# Nanobody substitutions against a DprA winged helix domain

The target is a DprA winged helix domain-containing protein from candidate division MSBL1.

Target sequence: MIDVNREERENRITEIMTKMANDLEENGPLSLTEMSKPYREENEMGPCLIAFSRLEAEGLIVQKPNGKWKISQR

Starting nanobody, numbered sequentially along the chain: QVQLQESGGGLVQAGGSLRLSCAASGYTFSIYIRGWYRQAPGKEREFVAAILRSGETNYADSVKGRFTISRDNAKNTVYLQMNSLKPEDTAVYYCAAVTRSINAEIYWGQGTQVTVSS

Co-folded model of the target and the binder:
């Protein structure tokens, strides 16, 4: 039996990870303030910061010396 | 596991100041982002401020310029300095920690009440 509330939270985090990665690819480099703006406006900073941490821990995004973030080079 | 304990809440007059503290214990080496959220009666919990391991900060628009998040790494403690308080700032304030992991999670404190009277 799947816990629907936990699954919904995880699905949203994964969705935000995808959206943040796409935003960086299309519009990057971006600061965390710029990346997080849609999520601040929608009261989703919790899931946003989780998604951000997971992207960084997986090595999918990297911070430039100027503090902005970009998709990791392949 | 990360445990968080807030302190410093109370009753204050509008225009006043208050400083909240949040001590972390447990697997604190895993913490990547520290933050503050608040919840007023009948409303959803909302973001207030965050500070990254790098020291970079982020604030809700409603508190920018009035509130300052800071930290003391030696004490595993973050602070929220709240100045120019308004009745609209009345809420339970929760500290939060986000771990650095491919399975990152958010951990919450028990909350501390801040009441701003006019």

All structures and binding changes here are computed from modelled interfaces, and none is measured.

## Positions in CDR3 and CDR2

R100Y, in CDR3, is predicted to be beneficial. Arg100 forms a salt bridge with the target's Glu56, whereas tyrosine lies against that residue and neighbouring Ala57. The binder's Tyr32 also gains a hydrogen bond to the same glutamate, although the binder's Glu105 comes near a like charge, the target's Glu10. The salt bridge appears dispensable, and this mutant becomes the parent.

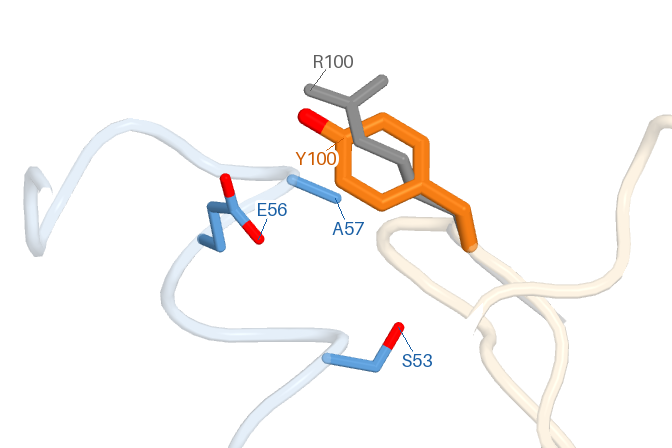
R100Y, with the old side chain in gray, the new one in orange, and target residues Ser53, Glu56 and Ala57 in blue. Only one of the repeated predictions is pictured each time, with dashes for its possible hydrogen bonds; the description keeps to bonds found in a majority of the models.

In CDR2, N58D is predicted to be beneficial. The parent's asparagine only grazes the target. Aspartate settles against the target's Leu32 and Thr33, hydrogen-bonds to Thr33 and Ser36, and pairs with Arg40. Nearby, the binder's own Glu56 gains contact with the target's Leu32 and hydrogen bonds to Gln63 and Trp69. The whole loop seems better seated, and Asp58 is carried forward.

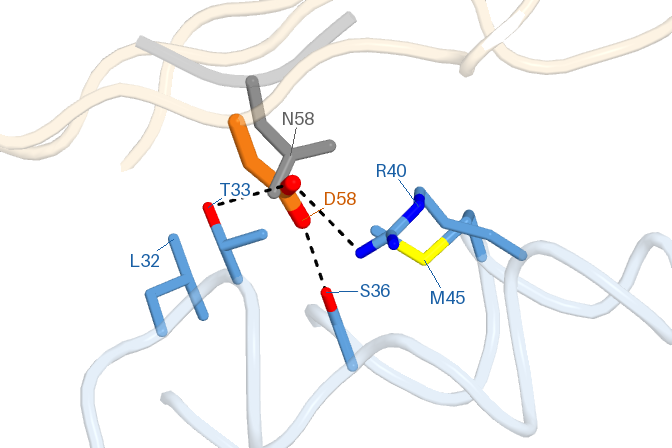
N58D beside target residues Leu32, Thr33, Ser36 and Arg40.

The CDR3 substitution N103D is predicted to be neutral. Both side chains merely brush the target's Arg54, so the added negative charge forms no salt bridge. The parent keeps Asn103.

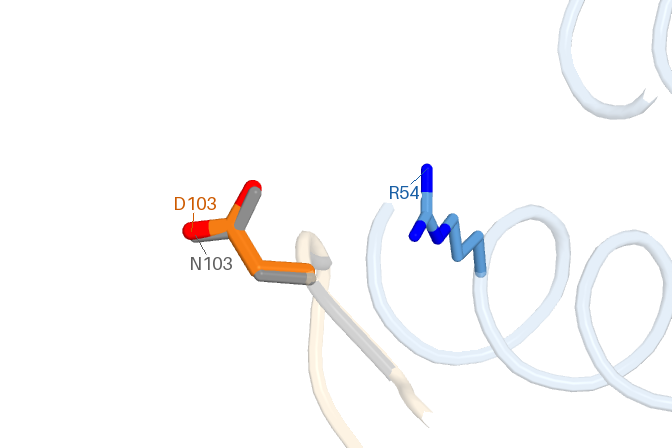
N103D with the target's Arg54.

For D58V, the prediction is also neutral. Valine stays against the target's Leu32 and Thr33 but gives up aspartate's hydrogen bonds and salt bridge. In the framework, the binder's Phe47 loses contact with the target's Arg40, while Tyr37 gains a hydrogen bond to the backbone of the target's Gly46. A snug fit may matter more than charge at this position. Asp58 stays.

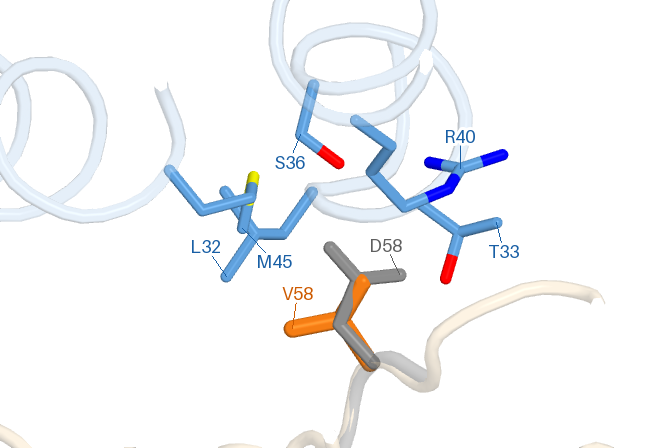
D58V near the target's Leu32, Thr33, Ser36 and Arg40.

## CDR3 and CDR1 along the target's helical face

I102K is predicted to make no real difference. Isoleucine in CDR3 touches the target's Ala57 and Glu58, while lysine keeps only the Glu58 contact and forms no salt bridge despite its opposite charge. It is not adopted.

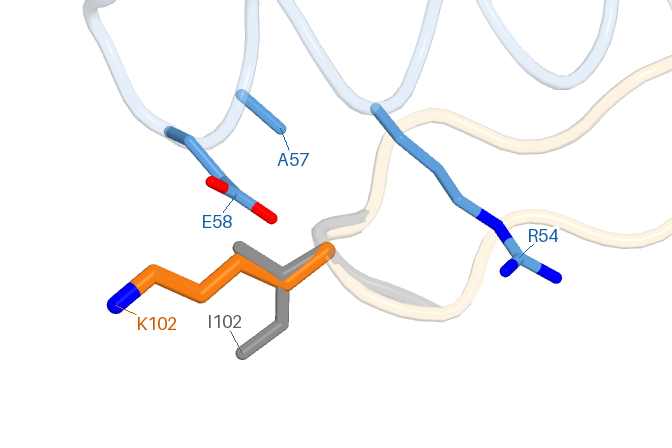
I102K with target residues Arg54, Ala57 and Glu58.

S101N, one position earlier, is predicted to be deleterious. Serine and asparagine both make only glancing contact with the target's Ser53, Arg54 and Ala57, so the contacts do not explain the loss. The loop may need a small residue here, and Ser101 remains.

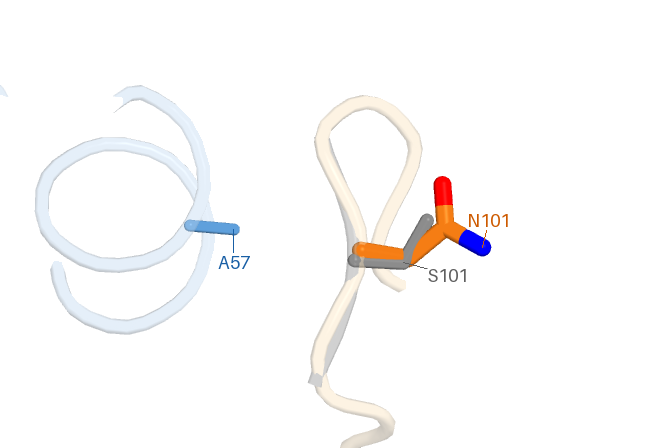
S101N next to the target's Ala57.

The model predicts a deleterious effect for Y32L in CDR1. Leucine still rests on the target's Phe52 and Ser53, but it cannot make tyrosine's hydrogen bond to the target's Glu56. The ring's shape, its hydroxyl or both may be what suits this partly polar surface. Tyr32 is retained.

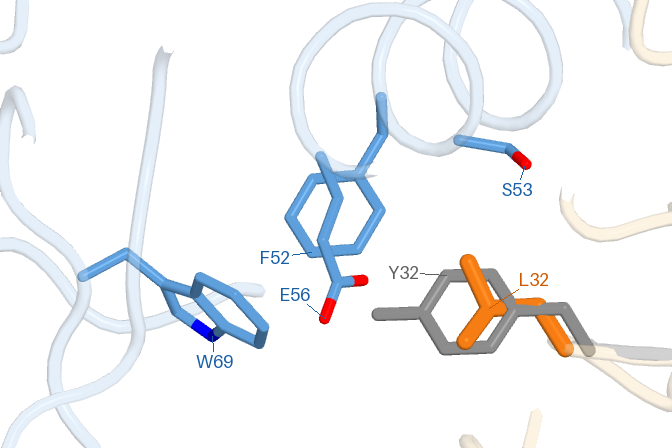
Y32L among the target's Phe52, Ser53, Glu56 and Trp69.

V98Y, in CDR3, is predicted to be strongly deleterious. Like valine, tyrosine meets the target's hydrophobic Leu49 and Ile50, but the binder's adjacent Thr99 loses its backbone hydrogen bond to the target's Ser53. The binder's Tyr37 gains its bond to the target's Gly46, yet the large ring probably displaces CDR3. The mutant is set aside.

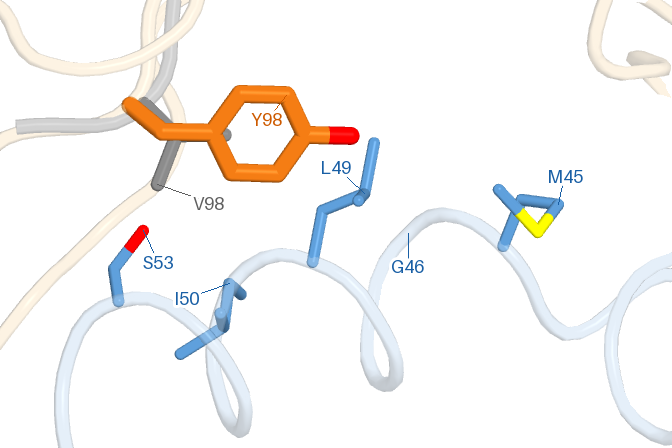
V98Y facing target residues Leu49, Ile50 and Ser53.

At the same position, V98D is predicted to be strongly deleterious. Aspartate keeps the contact with the target's Ile50 and hydrogen-bonds to Ser53, but leaves Leu49. The binder's Tyr32 loses its hold on the target's Phe52, Ser53 and Glu56, and new contacts from the binder's Arg34, Tyr37 and Ala50 do not compensate. A charge on this hydrophobic patch is likely costly, so Val98 stays.

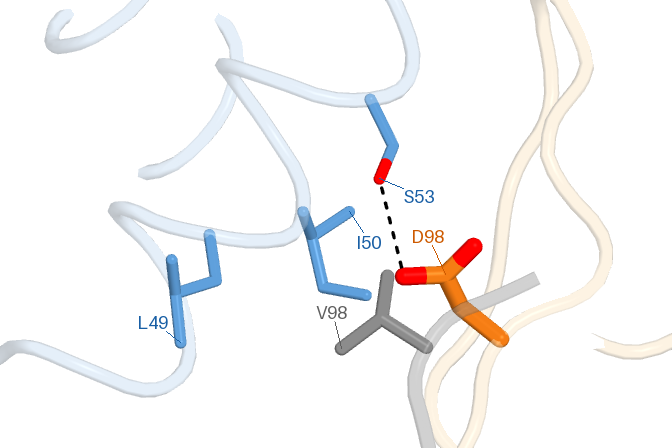
V98D with the target's Leu49, Ile50 and Ser53.

A strongly deleterious effect is predicted for S101Q. Glutamine, like serine, hardly engages the target, and the binder's neighbouring Ile102 loses contact with the target's Ala57. The penalty grows from asparagine to glutamine, suggesting that extra bulk disturbs the loop. The parent is unchanged.

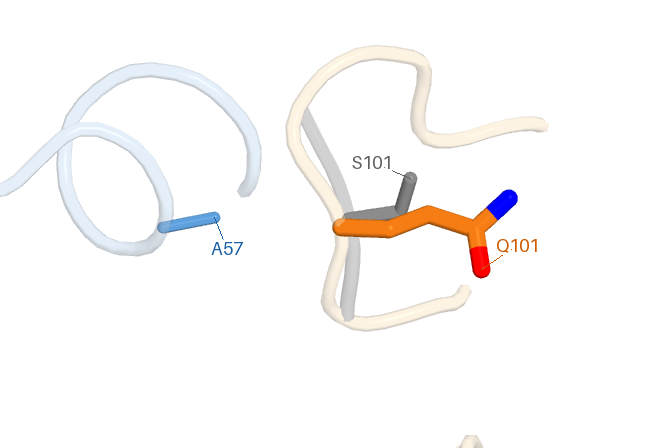
S101Q alongside the target's Ala57.

Together, R34M in CDR1 and I106E in CDR3 are predicted to be beneficial. Neither arginine nor methionine at 34 contacts the target consistently, and Glu106 lies against the target's Ile50 as isoleucine does. Two hydrogen bonds appear elsewhere, from the binder's Tyr37 to the target's Gly46 backbone and from the binder's Thr57 backbone to the target's Thr33. The benefit may be indirect and cannot be assigned to either substitution alone. This double mutant becomes the parent.

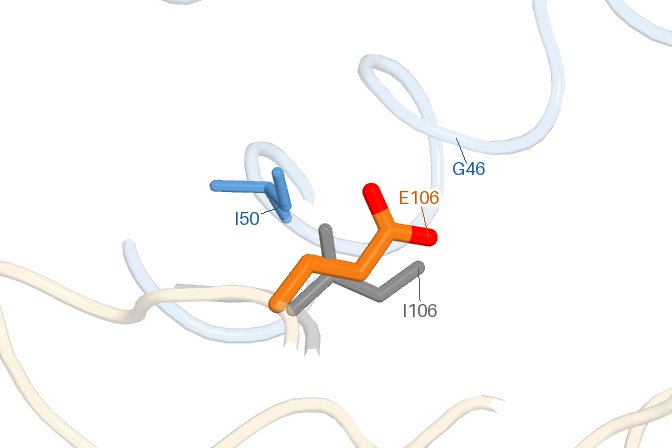
I106E with target residues Gly46 and Ile50.

V98I is predicted to be neutral. Isoleucine preserves valine's contacts with the target's Leu49 and Ile50, though the binder's Thr57 and Tyr59 lose backbone hydrogen bonds to the target's Thr33 and Arg40. The site seems to accept either branched aliphatic residue, and the parent keeps valine.

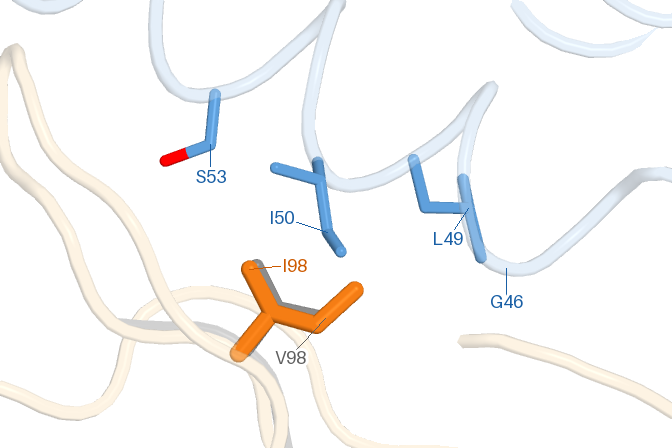
V98I near the target's Gly46, Leu49, Ile50 and Ser53.

## Position 58 and the other loops

The combination of D58M and A104P is predicted to be deleterious. Methionine touches the target's Leu32 and Leu49 but drops aspartate's polar bonds, and the binder's Glu56, Thr57 and Tyr59 each lose a contact. In CDR3, proline trades alanine's backbone hydrogen bond to the target's Arg54 for contact with Ile50, Ser53 and Arg54. The binder's Ile102 backbone now bonds to that arginine, and its Glu106 pairs with the target's Arg9. Either substitution could be responsible for the loss, and neither is kept.

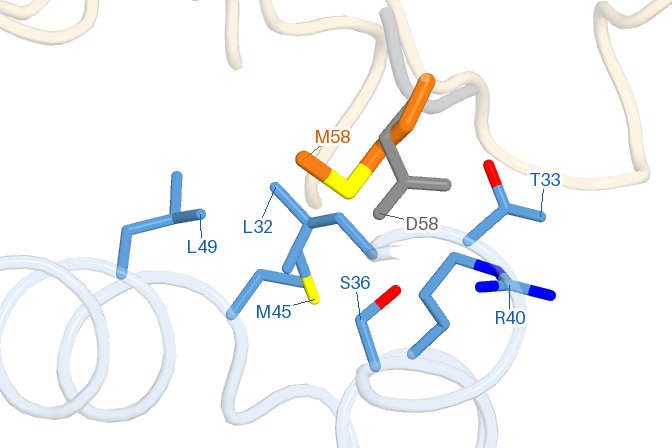
D58M with target residues Leu32, Thr33, Arg40 and Leu49.

On its own, D58H is predicted to be deleterious. Histidine keeps the contacts with the target's Leu32 and Thr33, including the Thr33 hydrogen bond, but loses the bonds to Ser36 and Arg40. The binder's Phe47, Leu52 and Glu56 also lose contacts, while Tyr37 and Glu106 each gain one. Because valine is tolerated without any of those polar bonds, the ring's bulk is the likelier problem. Asp58 remains.

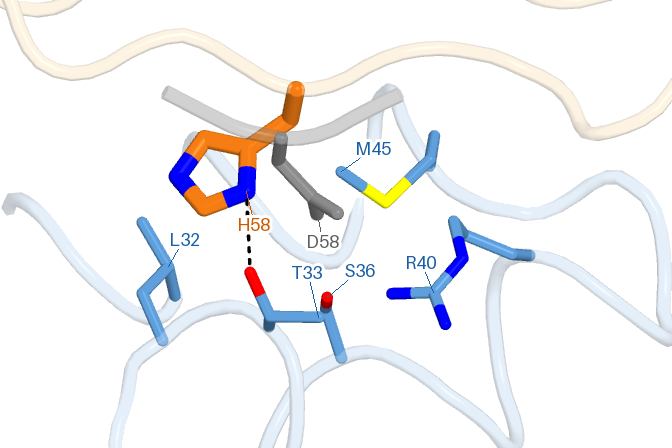
D58H beside the target's Leu32, Thr33, Ser36 and Arg40.

Pairing I33T in CDR1 with D58F is predicted to be strongly deleterious. Threonine largely withdraws from the target's Leu49, which isoleucine covers. Phenylalanine meets the target's Leu32 and Thr33 without polar bonds, and the binder's Glu56 comes away from that leucine. A few polar contacts form elsewhere, but lost hydrophobic cover and crowding at 58 may both outweigh them. Their shares cannot be separated, and the pair is dropped.

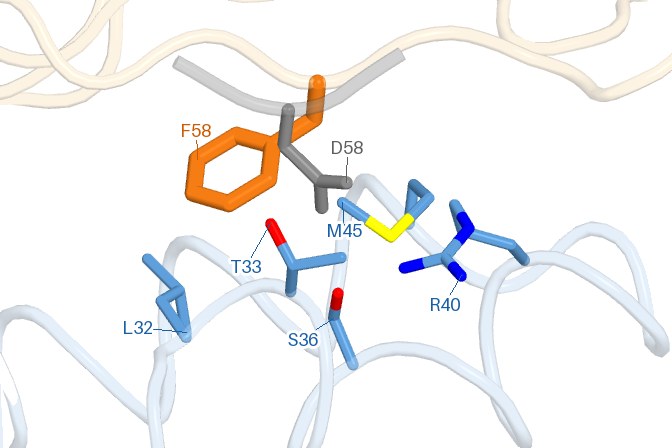
D58F with the target's Leu32, Thr33, Ser36 and Arg40.

In CDR3, Y100T is predicted to be neutral. Threonine only skims the target's Glu56 and Ala57, where tyrosine makes firm contact, and the binder's Tyr32 loses its hydrogen bond to that glutamate. Neither interaction seems essential, so the earlier gain from R100Y may owe more to removing arginine than to adding a ring. Tyr100 stays.

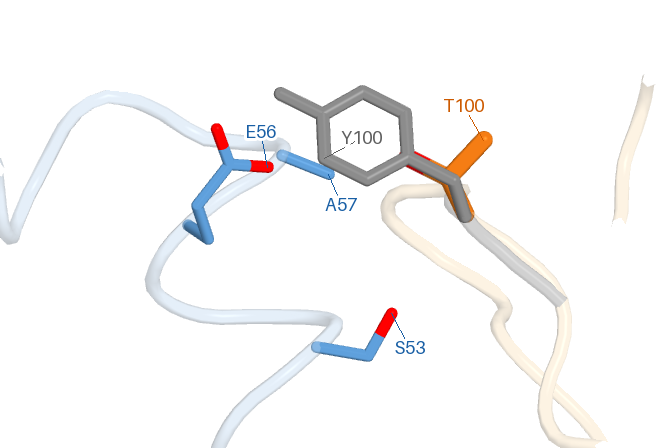
Y100T near target residues Ser53, Glu56 and Ala57.

## The resulting interface

The best design carries R34M, N58D, R100Y and I106E. It is predicted to bind far better than the starting nanobody, and its interface is modelled with confidence.

Final sequence: QVQLQESGGGLVQAGGSLRLSCAASGYTFSIYIMGWYRQAPGKEREFVAAILRSGETDYADSVKGRFTISRDNAKNTVYLQMNSLKPEDTAVYYCAAVTYSINAEEYWGQGTQVTVSS

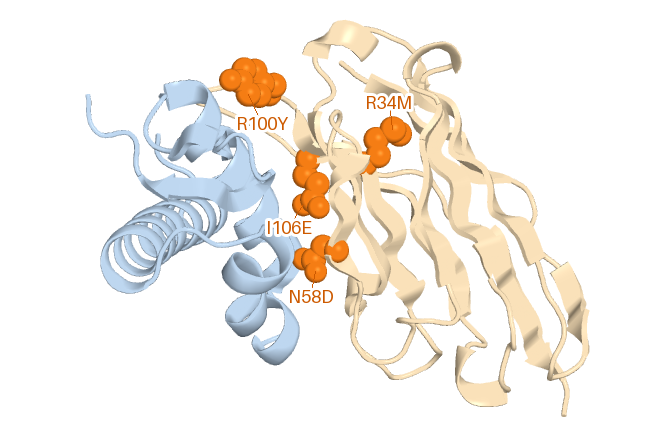
The whole final complex, with the target in pale blue, the binder in pale orange and the side chains that differ from the start as orange spheres.

The predictions favor covering the target's Leu49 and Ile50 with modest aliphatic side chains: valine or isoleucine at binder position 98, with Ile33 alongside. They prefer tyrosine to leucine at binder position 32, over the target's Phe52, Ser53 and Glu56. Position 58 needs a compact side chain that seats against the target's Leu32 and Thr33. Aspartate does so while bonding to Ser36 and Arg40, and valine fares about as well.

In CDR3, the predictions favor a small serine at 101 and an uncharged residue, tyrosine or threonine, at 100. Met34 and Glu106 are supported only as a pair. The substitutions to avoid are a large ring or a negative charge at 98, a longer side chain at 101, and bulk at 58. Placing an opposite charge near a charged target residue, as at binder positions 102 and 103, brings no predicted gain by itself.